User: The target is Death on curing protein (Doc toxin) from a hydrothermal vent metagenome.

Target sequence: MKKYIVEILDNAIVEIENITDYIAEDSVTNALNWYEDITEKIRSLDSMPERCPIADENPYFDFEVHCLLVSDYRVLYRINGNKVEILHIKHPRMNR

Starting nanobody, numbered sequentially along the chain: QVQLAESGGGLVQPGGSLRLSCSASGGDGNSILSGWYRQAPGKQRELVASIFGVRLNVTNYADSVKGRFTISRDNVEKRVYLEMNNLKPEDTAVYYCNAFVFGLNYWGQGTQVTVSS

Co-folded model of the target and the binder:
Amino acid sequence: MKKYIVEILDNAIVEIENITDYIAEDSVTNALNWYEDITEKIRSLDSMPERCPIADENPYFDFEVHCLLVSDYRVLYRINGNKVEILHIKHPRMNR
Amino acid sequence: QVQLAESGGGLVQPGGSLRLSCSASGGDGNSILSGWYRQAPGKQRELVASIFGVRLNVTNYADSVKGRFTISRDNVEKRVYLEMNNLKPEDTAVYYCNAFVFGLNYWGQGTQVTVSS
């Protein structure tokens, strides 16, 4: 089974950190659970990353972008050779 | 890939103070949950203090250290601190820093704190 190297790019790192703090304003327990879930699901993209559909945002990119749904959050990523690059974490209420 | 290194331990008299520092290297992003644990001889490792969030800094302390110890961090320097005041012989232990980064726990090798006359 082919394994990919999953890399979380700088923008996505900041977005995960901001979302974690946002949730923690109401509940540290929920923030920790969210953080653990999102990172576990992201790490699972090391196998069969083609399984997720093309993101609705794909027309704004010069390359193919997939979307992994984790609860209400959309994880946008590309497959780049042997790497899966996490580009963004989007949520409707945090989308500008 | 993240590596943690503790410093600031040593021998101090009762009532004294020490500041422990934990530096992180080799990773990206900030720890969303960092902490200090300690283990005295013949005892189990116990949580001393933790700090949650990136900018929110929600802290938690063991009852035995409340009012005497303060956890803090500097995300620019990638350091976590433990200010220990009014030290007691029962605080004698090896102190370990811990960081939780993207679902993985990282541990330092520990620094000895000895409180003795």
């Amino acid at each position: 089974m082919k394994k990919y190297i999953v890399e979380i790019l700088d923008n996505a790192i900041v977005e995960i950190e901001n979302i974690t703090d946002y949730i923690a304003e109401d509940s540290v327990t929920n923030a920790l659970n969210w953080y653990e879930d999102i990172t576990e699901k992201i790490r699972s993209l090391d196998s069969m990353p083609e399984r997720c559909p093309i993101a609705d945002e794909n027309p704004y990119f010069d390359f193919e972008v997939h979307c992994l749904l984790v609860s209400d959050y959309r994880v946008l990523y590309r497959i780049n050779g042997n790497k899966v690059e996490i580009l963004h974490i989007k949520h409707p209420r945090m989308n500008r | 890939q993240v590596q943690l290194a503790e410093s600031g331990g040593g021998l101090v008299q009762p009532g004294g103070s020490l500041r422990l520092s934990c530096s992180a290297s080799g990773g990206d992003g900030n720890s969303i949950l960092s902490g200090w644990y300690r283990q005295a001889p013949g005892k189990q490792r116990e949580l001393v203090a933790s700090i949650f969030g990136v900018r929110l800094n929600v802290t938690n302390y063991a009852d035995s250290v409340k009012g005497r110890f303060t956890i803090s961090r500097d995300n620019v320097e990638k350091r976590v601190y433990l200010e220990m005041n009014n030290l007691k012989p029962e605080d004698t232990a090896v102190y370990y820093c811990n960081a939780f980064v993207f679902g993985l726990n990282y541990w330092g090798q520990g620094t000895q704190v000895t409180v003795s006359s």

Model: The structures and binding effects described here, however plausible, are predictions and not measurements.

User: What does N30->K + F100->W + G103->N do in the first round?

Model: Binder N30 hydrogen-bonds to target E17, F100 rests on target L32, Y35 and E36, and G103 grazes target Y35, T39 and R43. Predicted binding is reduced, so the starting design remains the template for further substitutions. N103 gains a hydrogen bond to the target's E36 backbone, but K30 keeps only its backbone bond to E17 and W100 leaves Y35. Those losses may outweigh the gain.

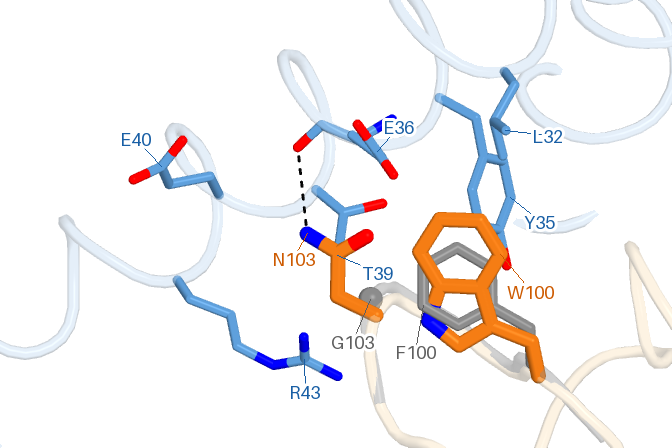
F100->W + G103->N near target L32, Y35, E36 and T39, with old side chains gray, new ones orange and target residues blue. Throughout, dashed lines are the polar contacts of just the one model drawn; only those that persist from model to model count as bonds in the text.

User: What about F52->N + F100->I + F102->I?

Model: Binder F52 covers target T20, A24, V28, A31 and L32. F100 lies on target L32, Y35 and E36, and F102 on target I8, I13, I16, Y35 and T39. This variant scores far below the template and has no reliable pose. Shrinking three aromatic residues, one to a polar amide, probably sacrifices too much hydrophobic contact.

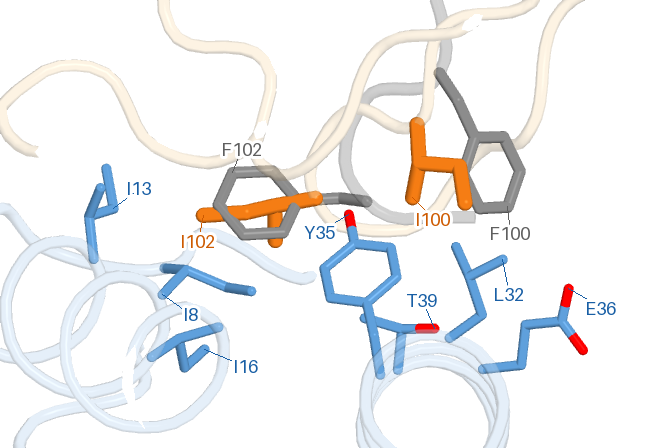
F100->I + F102->I beside target I8, I13, L32 and Y35.

User: How does I32->A + L56->W fare?

Model: Binder I32 sits against target T20 and Y35, and L56 against target D21, A24 and E25. The pair is predicted to destabilize the complex greatly. No dependable structure emerges, so a gap left by alanine or crowding by tryptophan is only a possibility.

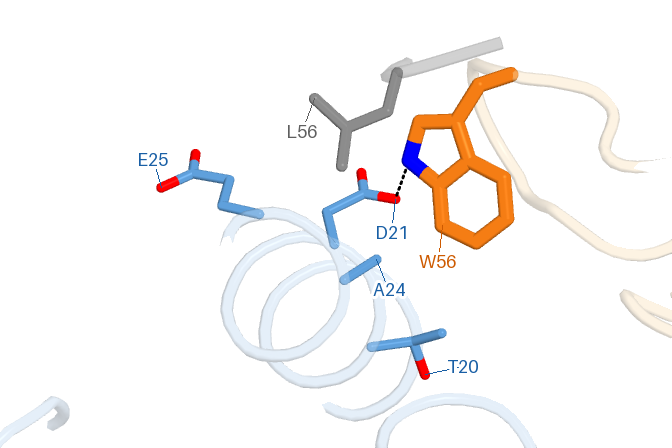
L56->W beside target T20, D21, A24 and E25.

User: And G29->I by itself?

Model: Binder G29 only brushes target I13 and E17. Predicted binding is much weaker, and the nanobody cannot be placed with confidence. Glycine may allow a backbone shape or close approach in the CDR1 loop that a branched side chain prevents.

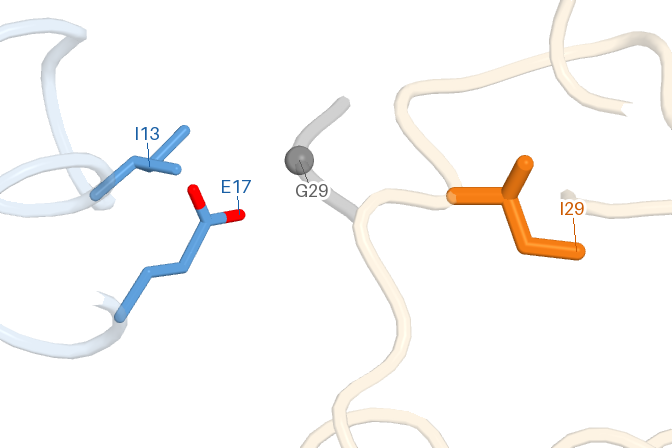
G29->I overlaid on the template's pose, near target I13 and E17.

User: What happens with F52->L + R55->I + F100->N?

Model: Binder F52 covers the patch around target V28, and F100 touches target L32, Y35 and E36. R55 hydrogen-bonds to target N18 and holds target D21 through a salt bridge and a backbone bond. Predicted binding is essentially unchanged, and the template stays.

L52 contacts target T20, A31, L32 and Y35, I55 retains the backbone bond, and N100 hydrogen-bonds to target Y35. Binder I32 and L33 gain contacts, while N30 loses target E17. The gains and losses appear to balance.

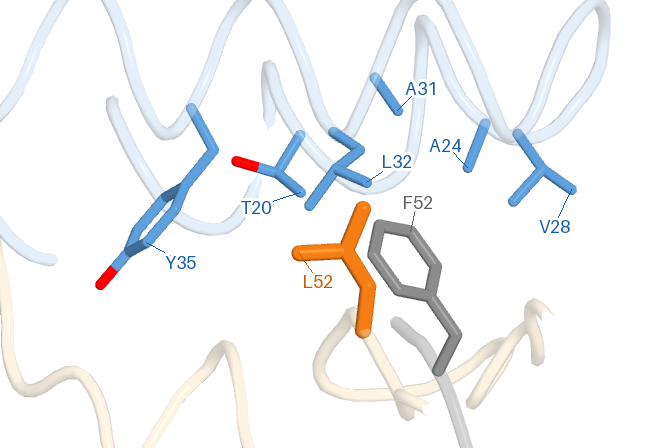
F52->L among target T20, A24, V28, A31, L32 and Y35.

User: What does R55->K do alone?

Model: The binder's arginine engages target N18 and D21. With lysine, predicted binding is about the same, so the template is kept. Only the backbone bond to D21 survives, suggesting that the arginine's side-chain bonds add little.

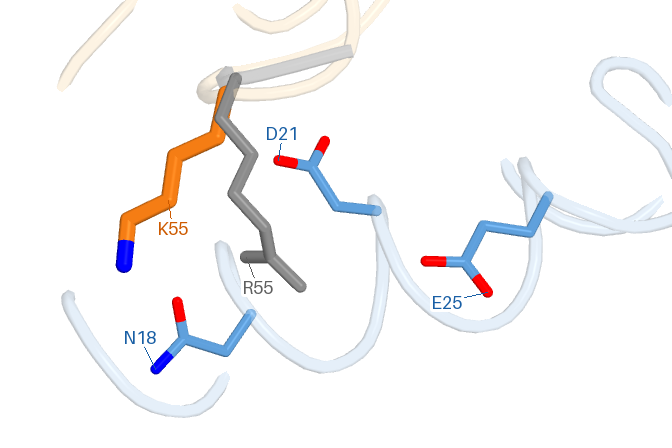
R55->K near target N18, D21 and E25.

User: And L104->I?

Model: Binder L104 leans on target R43. The substitution is predicted to stabilize the complex, and this variant becomes the template. I104 hardly reaches R43, so the contacts do not explain the gain.

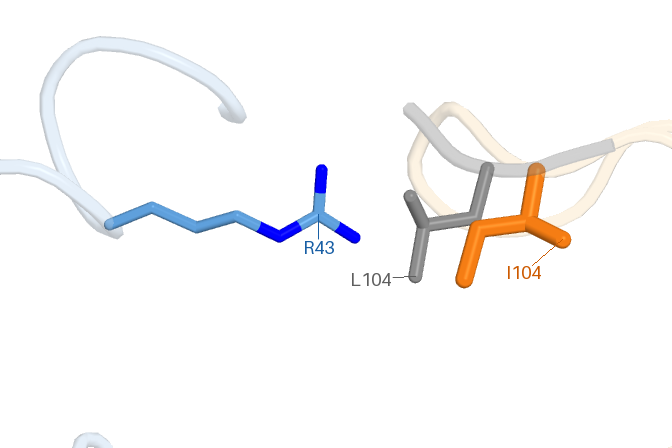
L104->I beside target R43.

User: How about a round with D28->V + F102->Y + I104->L?

Model: Binder D28 skims target I13, and I104 skims target R43. F102 nestles against target I8, I13, I16 and Y35, with backbone bonds to Y35 and R43. Predicted binding is sharply reduced.

Binder V28 now rests on target I13 and L104 on R43, while Y102 loses its packing against I16 and Y35. At target D21, binder R55 gains a salt bridge and L56 loses a backbone bond. Undoing the previous gain probably costs something, and tyrosine's hydroxyl may suit the nonpolar patch poorly.

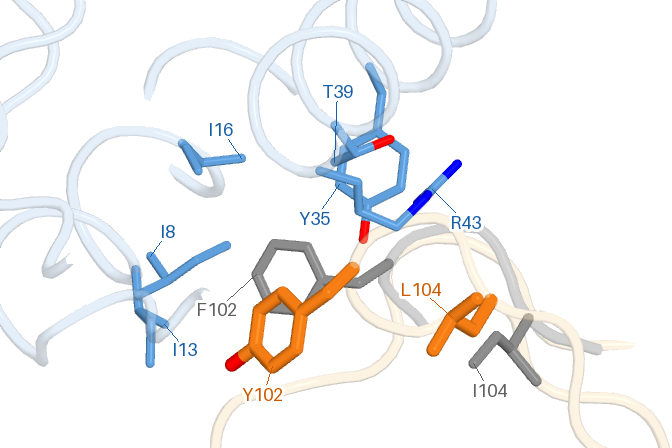
F102->Y + I104->L near target I8, I13, I16, Y35 and R43.

User: What comes of D28->K + I32->V + F100->L?

Model: Binder D28 makes scant contact with target I13, I32 meets target T20 and Y35, and F100 meets target L32, Y35 and E36. The variant scores above the template and replaces it.

K28 forms salt bridges with target E7 and D10, hydrogen-bonds to the I8 backbone and lies along I13. Binder V32 keeps the same partners, and L100 retains only target Y35. Lysine's long, positive side chain plausibly suits the acidic pair, though this round cannot separate the substitutions.

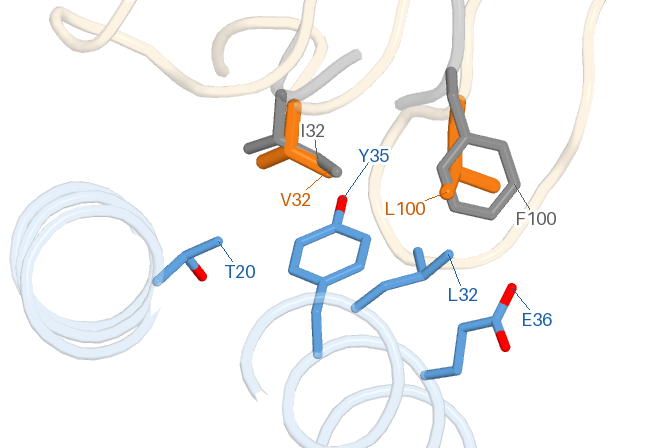
I32->V + F100->L beside target T20, L32, Y35 and E36.

User: And F102->E + G103->W?

Model: In this template, binder F102 contacts target I8, I13, I16 and T39, with backbone bonds to Y35 and R43. G103 lightly touches target Y35, T39 and R43. Predicted binding is far weaker. E102 nearly leaves the surface, and W103 takes over much of its patch. A carboxylate is costly to bury among isoleucines, and the neighboring tryptophan apparently cannot compensate.

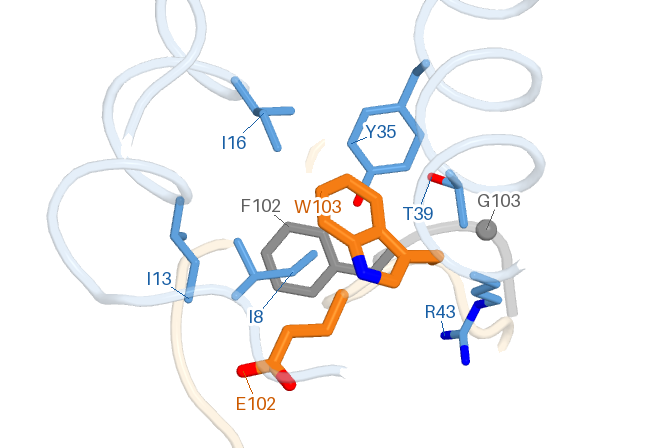
F102->E + G103->W among target I8, I13, I16, Y35, T39 and R43.

User: What if K28->D is made alone?

Model: Binder K28 pairs with target E7 and D10 and also contacts I8 and I13. The reversal scores below the template. D28 is left with a faint touch on target I13, and its negative charge may be repelled by the acidic pair. This isolates a predicted benefit of lysine, which stays.

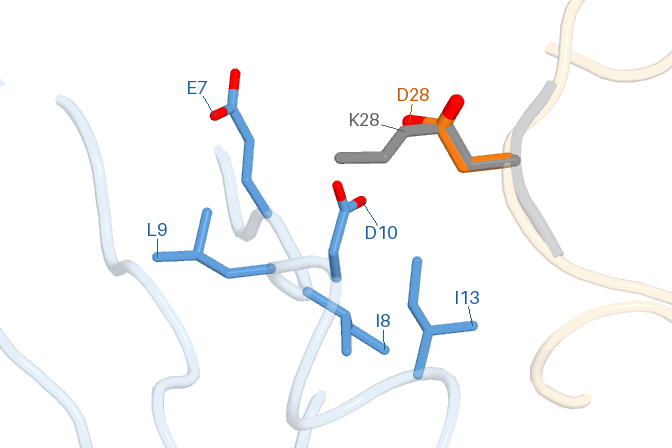
K28->D near target E7, I8, D10 and I13.

User: How does N30->K + I104->E do?

Model: Binder N30 bonds to target E17 through both backbone and side chain, while I104 just reaches target R43. The pair is predicted to destabilize the complex. E104 gains a salt bridge to R43, and binder G103 a backbone bond to target Y35, but K30 loses the side-chain bond to E17. That loss also occurs in the first round, making it a plausible cause, though it is not isolated.

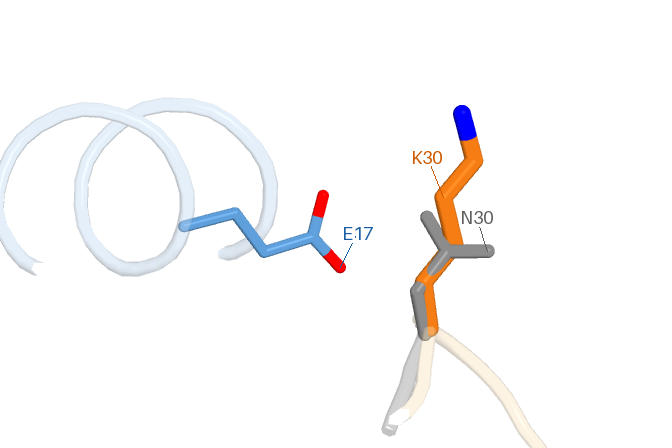
N30->K beside target E17.

User: What about F52->D + L100->F + G103->K?

Model: Binder F52 spans target T20, A24, V28, A31 and L32, L100 touches target Y35, and G103 grazes target Y35, T39 and R43. Predicted binding is greatly reduced, with no trustworthy pose. Placing aspartate on a mostly hydrophobic patch is a likely problem, although the other substitutions may contribute.

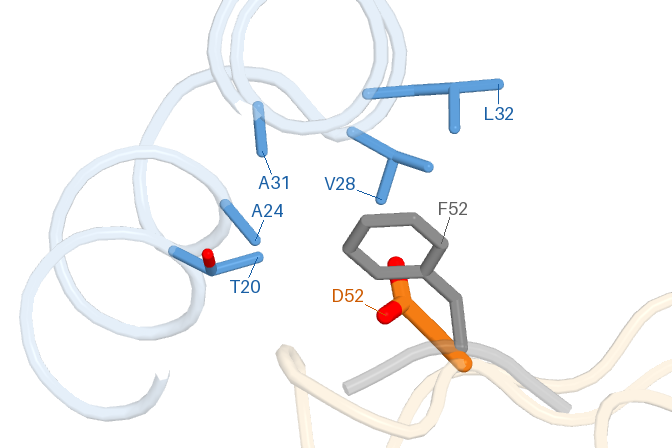
F52->D overlaid on the template's pose, among target T20, A24, V28, A31 and L32.

User: And R55->V + F102->L?

Model: Binder R55 hydrogen-bonds to target N18 and makes a backbone bond to D21. F102 lies against target I8, I13, I16 and T39. Predicted binding is improved, and both substitutions enter the template.

V55 keeps its backbone bond. L102 contacts target I8 and I13 and preserves the backbone bonds to Y35 and R43, while binder G103 gains one to Y35. The smaller leucine may let the CDR3 loop settle closer, but either substitution could be responsible.

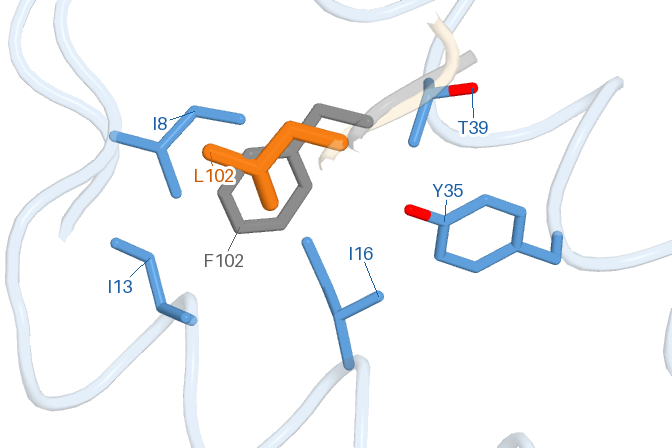
F102->L among target I8, I13, I16, Y35 and T39.

User: What follows from G29->L + V32->L + L33->F?

Model: Binder G29 brushes target I13 and E17, V32 meets target T20 and Y35, and L33 rests on target L32. The variant scores far below the template, and its placement is uncertain. Enlarging three nearby residues may overcrowd CDR1.

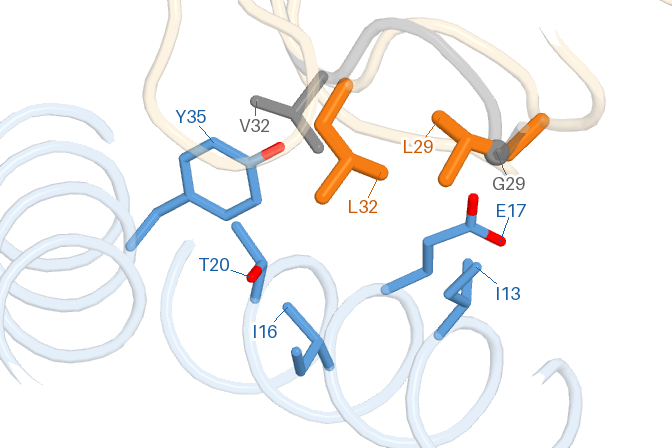
G29->L + V32->L near target I13, E17, T20 and Y35.

User: What does G29->I do on the current template?

Model: Binder G29 still has only glancing contact with target I13 and E17. The substitution is predicted to destabilize the complex severely. I29 presses on I13, while binder K28 loses both that contact and its salt bridge to target E7. Binder N30 also loses its backbone bond to E17. The added side chain seems to dislodge its neighbors.

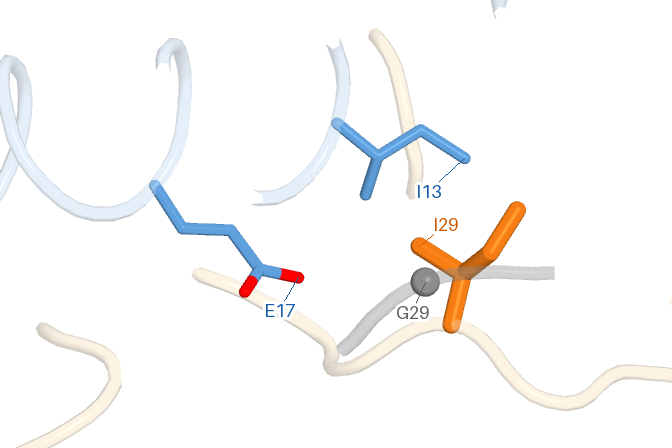
G29->I beside target I13 and E17.

User: How about N30->D + F52->Q + G103->A?

Model: Binder N30 hydrogen-bonds to target E17, F52 covers the patch around target V28, and G103 has a backbone bond to target Y35. Predicted binding is much weaker, with no reliable structure to inspect. Aspartate may repel E17, and glutamine is probably too polar to replace the phenyl ring.

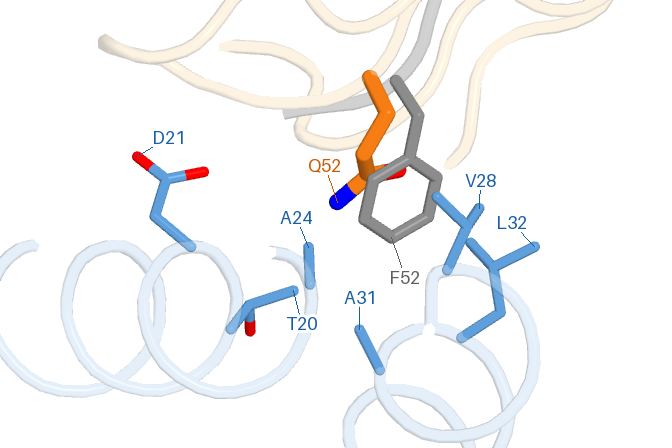
F52->Q among target T20, A24, V28, A31 and L32.

User: And G29->Y + V54->N?

Model: Binder G29 skims target I13 and E17, while V54 rests on E17 and makes a backbone bond to target D21. Predicted binding is strongly reduced.

Y29 contacts target I13 and bonds to the I8 backbone, and N54 adds hydrogen bonds to target E17 and D21. However, binder K28 loses I13 and N30 loses its hydrogen bonds to E17. Bulk at position 29 again appears to disrupt more than it adds.

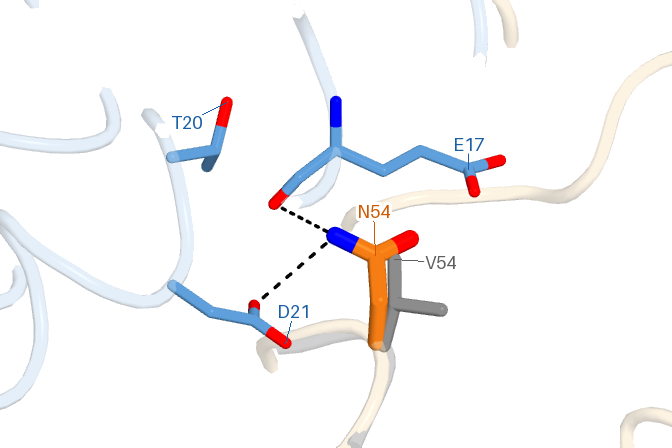
V54->N beside target E17, T20 and D21.

User: What happens with L33->F + F52->Y + L102->H?

Model: Binder L33 touches target L32, F52 covers the patch around target V28, and L102 sits on target I8 and I13. This variant scores far below the template and yields no convincing pose. Tyrosine and histidine bring polar groups to hydrophobic sites, and F33 may crowd its neighbors, but their effects cannot be separated.

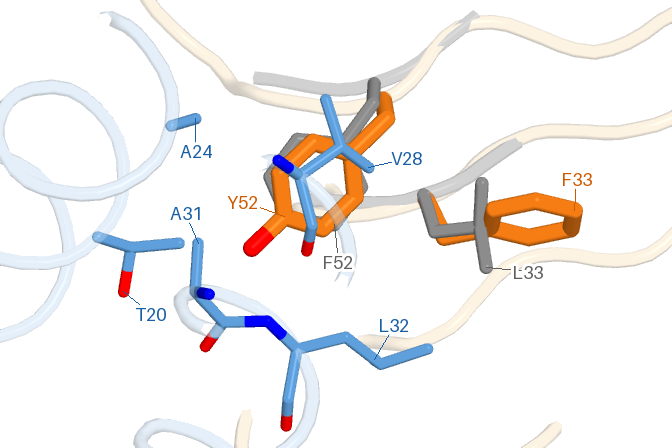
L33->F + F52->Y overlaid on the template's pose, near target T20, A24, V28, A31 and L32.

User: Which design is best overall?

Model: It is the template carrying D28->K + I32->V + R55->V + F100->L + F102->L + L104->I. Its predicted binding is far stronger than that of the starting nanobody, and its interface is modelled with confidence.

Final sequence: QVQLAESGGGLVQPGGSLRLSCSASGGKGNSVLSGWYRQAPGKQRELVASIFGVVLNVTNYADSVKGRFTISRDNVEKRVYLEMNNLKPEDTAVYYCNALVLGINYWGQGTQVTVSS

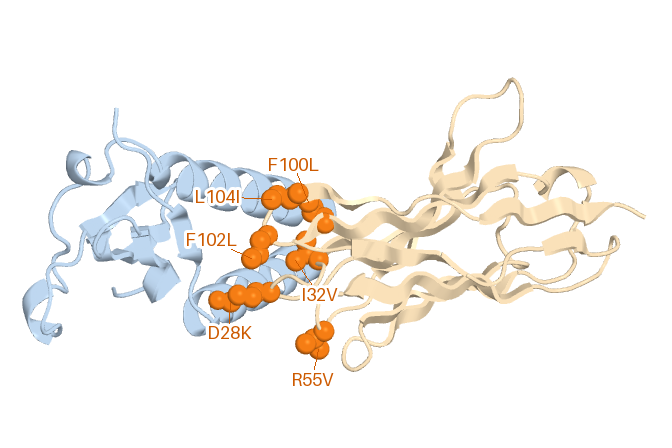
The whole final complex, with the target pale blue, the binder pale orange and side chains that differ from the start as orange spheres.

User: What does this target want from a binder?

Model: The predictions favor hydrophobic side chains on two patches. Binder F52 covers target T20, A24, V28, A31 and L32, while leucine or phenylalanine at binder position 102 covers target I8 and I13. Leucine also appears tolerable at 52. Around these, binder V32, L33, V54, L56, V58 and L100 supply aliphatic packing.

The favored polar contacts are lysine at binder position 28, reaching target E7 and D10, and probably asparagine at 30, bonding to target E17. Backbone hydrogen bonds tie binder positions 54 to 56 to target D21, and CDR3 to target Y35 and R43. That may explain why binder position 55 accepts varied side chains. At 104, isoleucine is preferred to leucine for no evident reason.

The predictions argue most clearly against bulk at binder position 29, where glycine seems to keep its neighbors engaged. They also disfavor polar or charged groups at 52 and 102, although those appear only alongside other substitutions. An extra hydrogen bond or salt bridge is not expected to help if it comes at the cost of the hydrophobic patches or CDR1's hold on target E17.